# Mutating an antibody Fv against a DUF1508 domain-containing protein

The target is a DUF1508 domain-containing protein from Flavobacteriia, or possibly one domain of it. The binder is an antibody Fv, made of heavy-chain and light-chain variable domains.

Target sequence: MSAFIISKRINDEYKFEFTSRRGKVIFTSNNFELKFECEDEIEFLKATVGDAVFLKFKSSRGKFFFRLIIHDKEMAISRKYTTQLLLQKGIDEIIKYASKSEILDFSNNDFTFFDDLEQEQ

Starting Fv: VH: EVQLVQSGAEVKKPGESLKISCKGSGYTFTFGSIGWVRQMPGKGLEWMGDIGPVSLKPYYSEKFKVQVTISADKSISTAYLQWSSLKASDTAMYYCARASRNQGGAYAYWGQGTLVTVSS VL: DIVMTQTPLSLSVTPGQPASISCRSSQSLDQYGAVGVVHWYLQKPGQSPQLLIYEVSNRYEGVPDRFSGSGSGTDFTLKISRVEAEDVGVYYCMQTLQNPYTFGQGTKVEIK

The site on the target runs from a helical stretch, Ala47 to Asp51, through Ala52 and into a strand, Val53 to Lys58. Nearby lie Phe64 in another strand, His71 in a loop, and a helix bearing Gln88, Ile91, Asp92 and Ile95.

In the starting design, CDR-H2 meets target Gly50, Asp51 and His71, while CDR-H3 reaches between target Gly50 and the Gln88 helix. CDR-L1 lies along target Lys56 to Lys58. Light-chain Glu55 forms a salt bridge with target Lys56, and heavy-chain Phe31 rests against target Ile95.

Residues are numbered sequentially along each chain, not by an antibody numbering scheme. Every structure and binding outcome here comes from computation rather than experiment.

## Light-chain G33Q

Light-chain G33Q, in CDR-L1, is predicted to be harmless but brings no clear gain. Gly33 forms a backbone-to-backbone hydrogen bond with target Lys58, and glutamine keeps it without adding a contact. A bond between main chains needs no particular side chain, which may explain the tolerance. The starting Fv remains the best design so far.

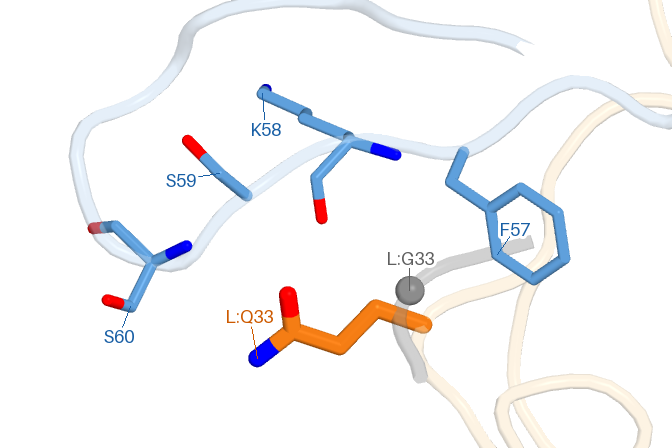
Light-chain G33Q, with the old side chain in gray, the new one in orange, and target Phe57, Lys58, Ser59 and Ser60 in blue. In every panel, a dashed line is a polar contact in that particular model; the description keeps to bonds found in a majority of the models.

## Light-chain A34D

Predicted affinity decreases with light-chain A34D. The methyl group of Ala34, in CDR-L1, sits against target Phe57, whereas the aspartate mutant cannot be placed reliably, so its contacts are unknown. A carboxylate is costly to strip of water and is probably a poor neighbor for an aromatic ring. Alanine stays.

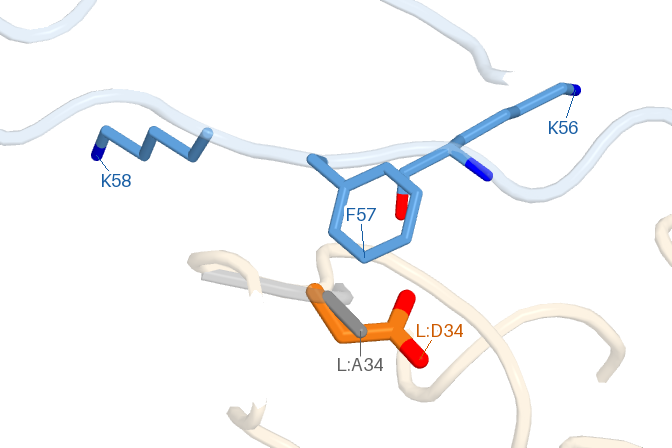
Light-chain A34D beside target Lys56, Phe57 and Lys58.

## Light-chain V35I

Light-chain V35I gives a predicted gain. Val35, also in CDR-L1, pairs its backbone with that of target Lys56 and touches Lys56, Phe57 and Lys58. Isoleucine keeps the hydrogen bond and the packing against Lys56 and Phe57, but trades Lys58 for target Phe64. Its extra carbon plausibly fits this aromatic patch better.

Elsewhere, heavy-chain Arg101 loses its hydrogen bond to the target Gly50 backbone and its packing against Gly50 and Ala52. Even so, this mutant becomes the best design so far.

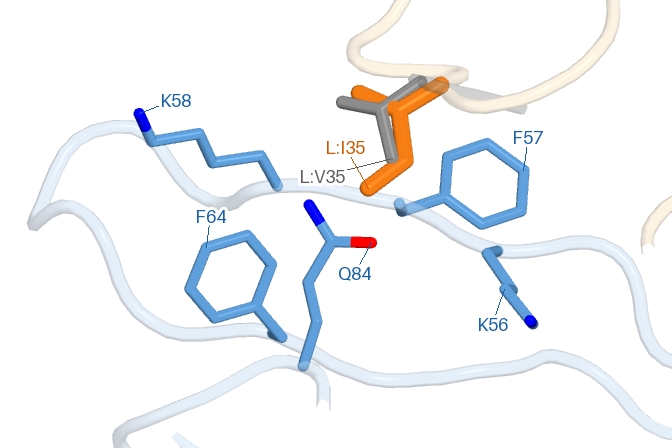
Light-chain V35I among target Lys56, Phe57, Lys58, Phe64 and Gln84.

## Heavy-chain V54S

In CDR-H2, heavy-chain V54S is predicted to stabilize the complex. Val54 lies against target Gly50 and hydrogen-bonds through its backbone to target Asp51. Serine preserves both interactions, touches target Thr48 and adds a hydrogen bond to the Gly50 backbone. Heavy-chain Pro53 also settles against Gly50.

A small hydroxyl side chain seems to suit this exposed main chain, satisfying a polar group while letting the loop come close. V54S is carried forward alongside light-chain V35I.

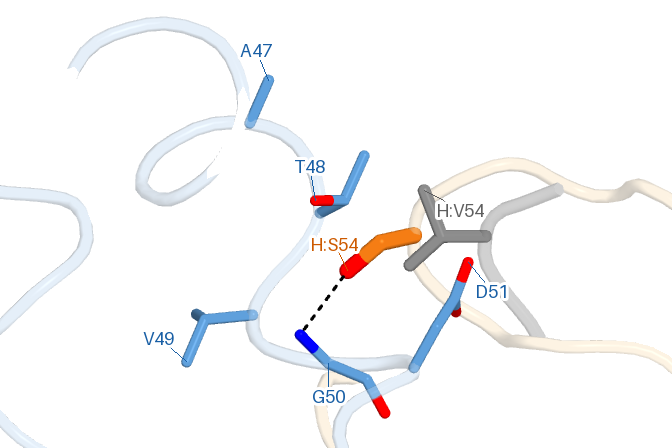
Heavy-chain V54S beside the target stretch from Ala47 to Asp51.

## Heavy-chain S54T

A large predicted loss follows heavy-chain S54T. Threonine retains the backbone hydrogen bond to target Asp51 and makes new bonds to Asp51 and the backbone of target Ala47. However, it gives up serine's bond to the Gly50 backbone and its packing against Thr48 and Gly50.

The added methyl group may turn the hydroxyl toward other partners, and those bonds apparently do not replace the close fit at Gly50. Serine is retained.

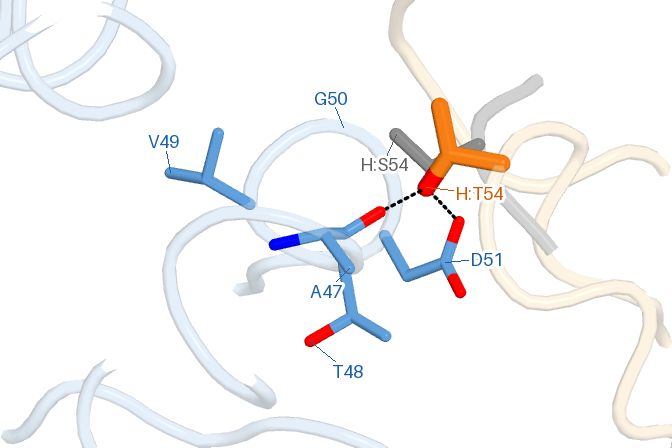
Heavy-chain S54T with target Ala47, Thr48, Val49, Gly50 and Asp51.

## Heavy-chain P53K

Heavy-chain P53K is expected to hurt badly. In the best design so far, Pro53 of CDR-H2 rests on target Gly50. The lysine mutant has no dependable bound structure, so the cause is uncertain. A long, charged side chain may fit poorly here, and removing proline may also loosen the loop. The mutation is dropped.

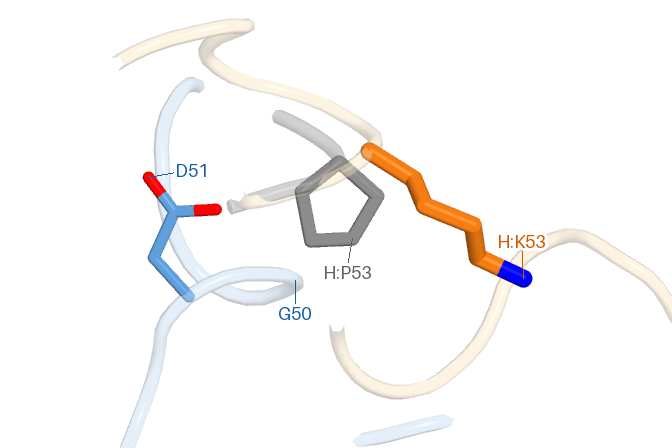
Heavy-chain P53K, laid onto the earlier design's pose, near target Gly50 and Asp51.

## Heavy-chain S54H

Predicted affinity decreases sharply with heavy-chain S54H. Histidine still touches target Thr48 and Gly50, and it both contacts target Ala47 and bonds to its backbone. The hydrogen bonds to Gly50 and Asp51 disappear, though. Heavy-chain Pro53 also leaves Gly50, while heavy-chain Arg101 regains contact with target Ala52.

The ring probably props CDR-H2 away from the surface that serine fits closely. The best design so far is unchanged.

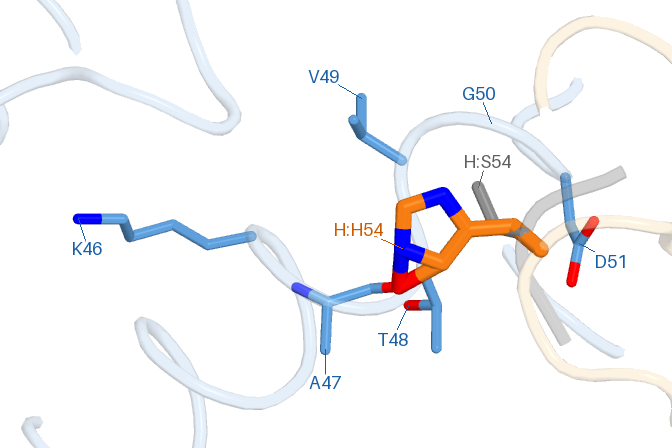
Heavy-chain S54H alongside target residues Lys46 through Asp51.

## Heavy-chain G52D

Heavy-chain G52D is predicted to be very harmful. Gly52, in CDR-H2, only grazes target Asp51, and the mutant yields no trustworthy arrangement from which to read new contacts. Aspartate would add bulk where there was no side chain and put a negative charge near another, so crowding and repulsion are both plausible. Glycine stays.

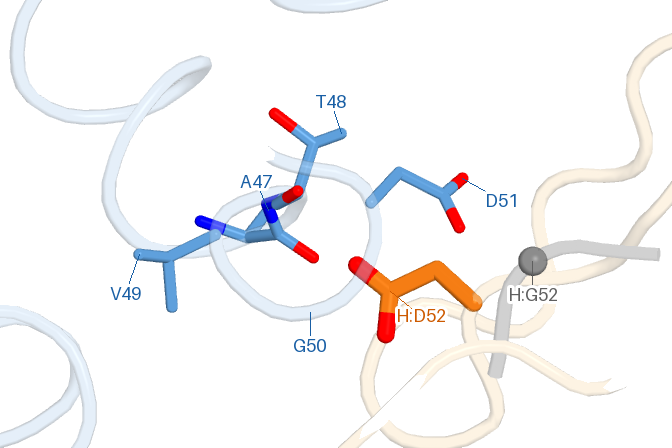
Heavy-chain G52D near target residues Ala47 through Asp51.

## Heavy-chain P53N

Heavy-chain P53N is predicted to destabilize the complex severely. It removes the proline ring that meets target Gly50, and where asparagine would sit is unresolved. Since a short neutral amide and a long charged lysine both fare poorly, the likely common cause is the loss of proline's compact shape or backbone constraint. Pro53 is kept.

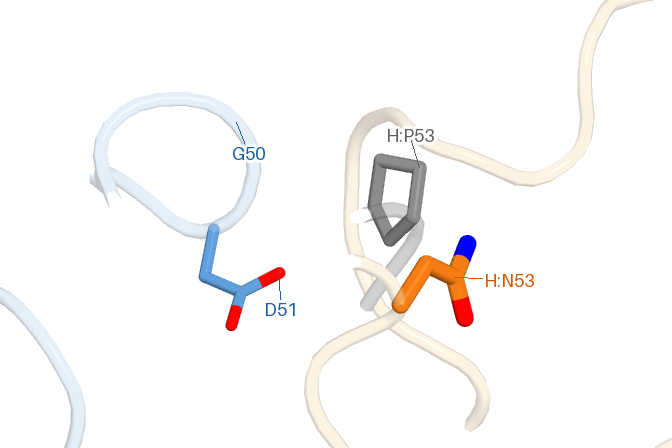
Heavy-chain P53N with target Gly50 and Asp51.

## Heavy-chain S54F

The outcome for heavy-chain S54F is a predicted loss. Phenylalanine lies against target Gly50 and Asp51 and keeps the backbone bond to Asp51. It lacks serine's Thr48 contact and hydrogen bond to Gly50, and heavy-chain Pro53 again loses touch with Gly50.

Size alone cannot explain this position, since phenylalanine costs less than threonine or histidine. Among the residues tried, only serine bonds to the Gly50 backbone, which may be its advantage. It remains in place.

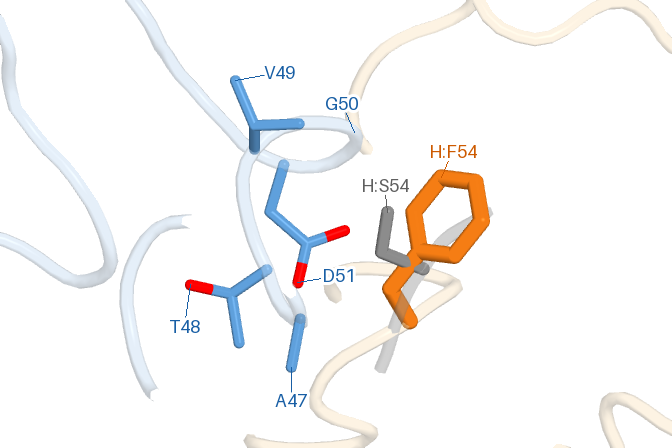
Heavy-chain S54F next to the target segment from Ala47 to Asp51.

## Light-chain D30E

Light-chain D30E leaves predicted affinity about the same. Neither aspartate nor glutamate at this CDR-L1 position makes a lasting contact with the target, so lengthening the side chain at the same charge presumably changes little at the interface. The mutation is not carried forward.

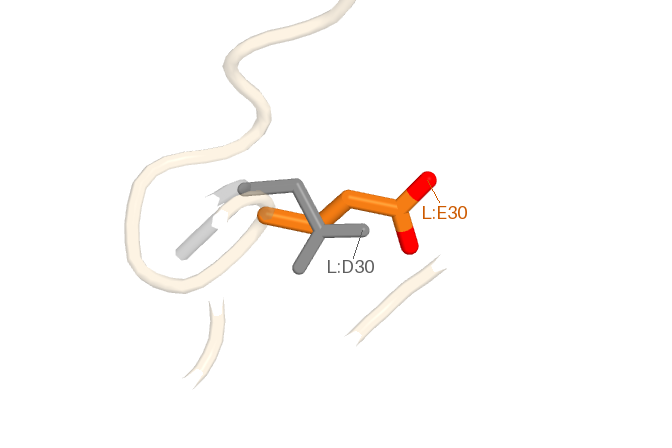
Light-chain D30E, with no target residue close enough to be drawn.

## Light-chain G33L

Light-chain G33L is expected to hurt. Leucine keeps glycine's main-chain hydrogen bond with target Lys58 and adds packing against that residue. Heavy-chain Asn102 also gains a backbone hydrogen bond to target Lys56.

These contacts do not explain the loss. Glutamine is tolerated here, so the cause may be leucine's branching or hydrophobicity rather than a strict need for glycine. Gly33 stays.

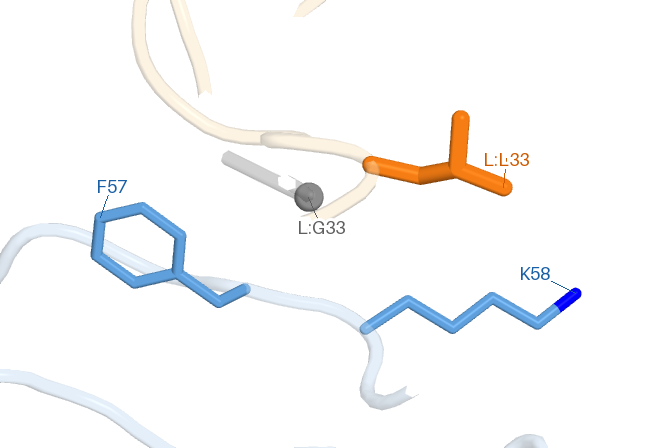
Light-chain G33L beside target Phe57 and Lys58.

## Heavy-chain G105Q

Predicted affinity increases with heavy-chain G105Q, in CDR-H3. Gly105 has no persistent contact with the target, whereas glutamine reaches target Val53 at the start of the strand. The backbone of heavy-chain Arg101 also gains a hydrogen bond to target Gln88.

Glutamine's methylene groups can cover a nonpolar side chain while its amide stays in water, which may account for the benefit. This mutant becomes the best design so far.

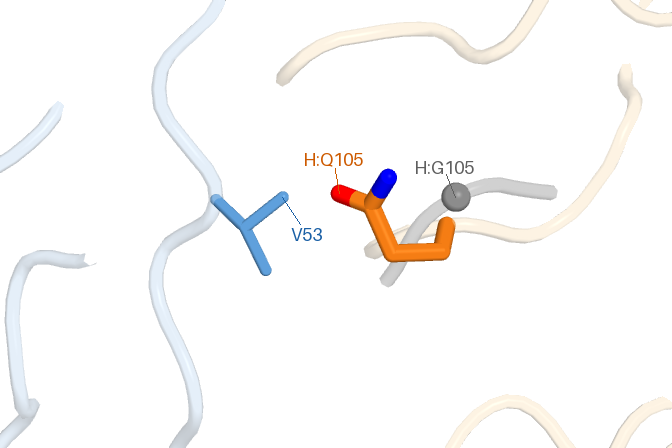
Heavy-chain G105Q with target Val53.

## Heavy-chain S55R

Heavy-chain S55R is predicted to be roughly neutral. Ser55, in CDR-H2, hydrogen-bonds through its side chain to target Asp51 and His71. Arginine replaces these bonds with packing against target Thr48 and His71, while keeping the backbone bond to Asp51. No salt bridge appears.

Heavy-chain Ser54 shifts its packing from target Gly50 to Asp51, and heavy-chain Arg101 loses its bond to target Gln88. The changes seem to cancel, and Ser55 is retained.

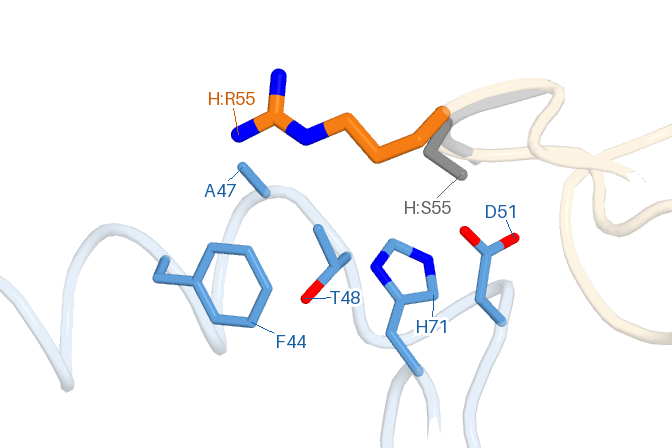
Heavy-chain S55R among target Phe44, Ala47, Thr48, Asp51 and His71.

## Heavy-chain R101Q

Heavy-chain R101Q is predicted to be helpful. At this point Arg101, in CDR-H3, touches target Ile95 and bonds through its backbone to target Gln88. Glutamine instead hydrogen-bonds to the backbones of target Val49, Gly50 and Ala52 and lies against target Phe54. Heavy-chain Asn102 gains a hydrogen bond to target Asp92, while heavy-chain Phe31 loses a contact with Phe54.

An amide can both donate and accept hydrogen bonds, which likely suits the main chain exposed where the target's helix ends. The mutation is kept.

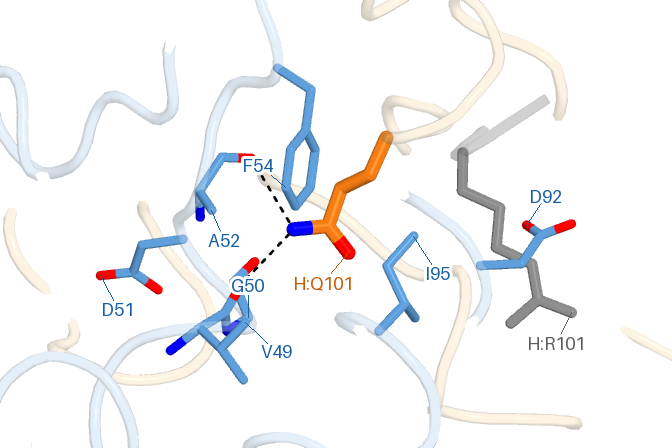
Heavy-chain R101Q with target Val49 through Ala52, Phe54, Asp92 and Ile95.

## Light-chain V35I with heavy-chain V54S + R101Q + G105Q

The best design overall combines these mutations, with a large predicted gain over the start and a confidently modelled interface.

Final Fv: VH: EVQLVQSGAEVKKPGESLKISCKGSGYTFTFGSIGWVRQMPGKGLEWMGDIGPSSLKPYYSEKFKVQVTISADKSISTAYLQWSSLKASDTAMYYCARASQNQGQAYAYWGQGTLVTVSS VL: DIVMTQTPLSLSVTPGQPASISCRSSQSLDQYGAIGVVHWYLQKPGQSPQLLIYEVSNRYEGVPDRFSGSGSGTDFTLKISRVEAEDVGVYYCMQTLQNPYTFGQGTKVEIK

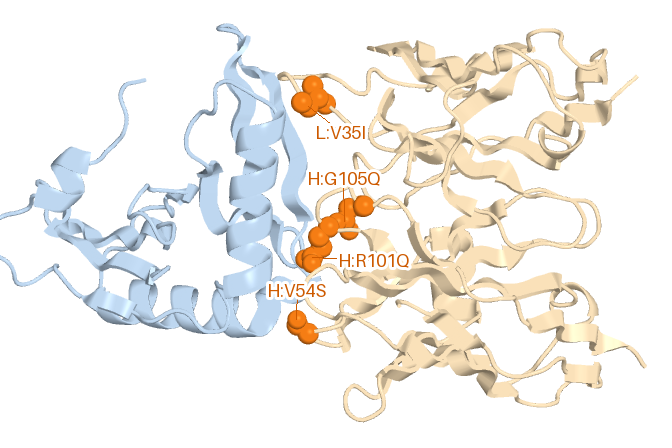
The whole final complex, with the target in pale blue, the binder in pale orange, and side chains that differ from the start as orange spheres.

## What this target wants from a binder

Around target Val49 to Ala52, the predictions favor neutral polar side chains that bond to the main chain: serine at heavy-chain 54 and glutamine at heavy-chain 101. They also favor keeping heavy-chain Gly52 and Pro53, where CDR-H2 approaches the target. Heavy-chain 55 is more forgiving, accepting serine or arginine.

Along the target strand, they favor backbone pairing supported by packing. Light-chain Gly33 and Ile35 bond to the strand, light-chain Ala34 and Ile35 cover target Phe57, and Ile35 also reaches target Phe64. Glutamine at heavy-chain 105 extends the interface to target Val53.

Other contacts in the final model are untested by mutation. Light-chain Glu55 pairs with target Lys56, and light-chain Leu97 meets target Leu55. Heavy-chain Lys57 and Tyr59 lie against target His71, and heavy-chain Asn102 links target Lys56 with Gln88, Ile91 and Asp92.

The predictions disfavor aspartate at heavy-chain 52 or light-chain 34, lysine or asparagine at heavy-chain 53, branched or aromatic residues at heavy-chain 54, and leucine at light-chain 33. New contacts alone do not ensure higher predicted affinity, particularly when they come at the expense of CDR-H2's close fit against target Gly50.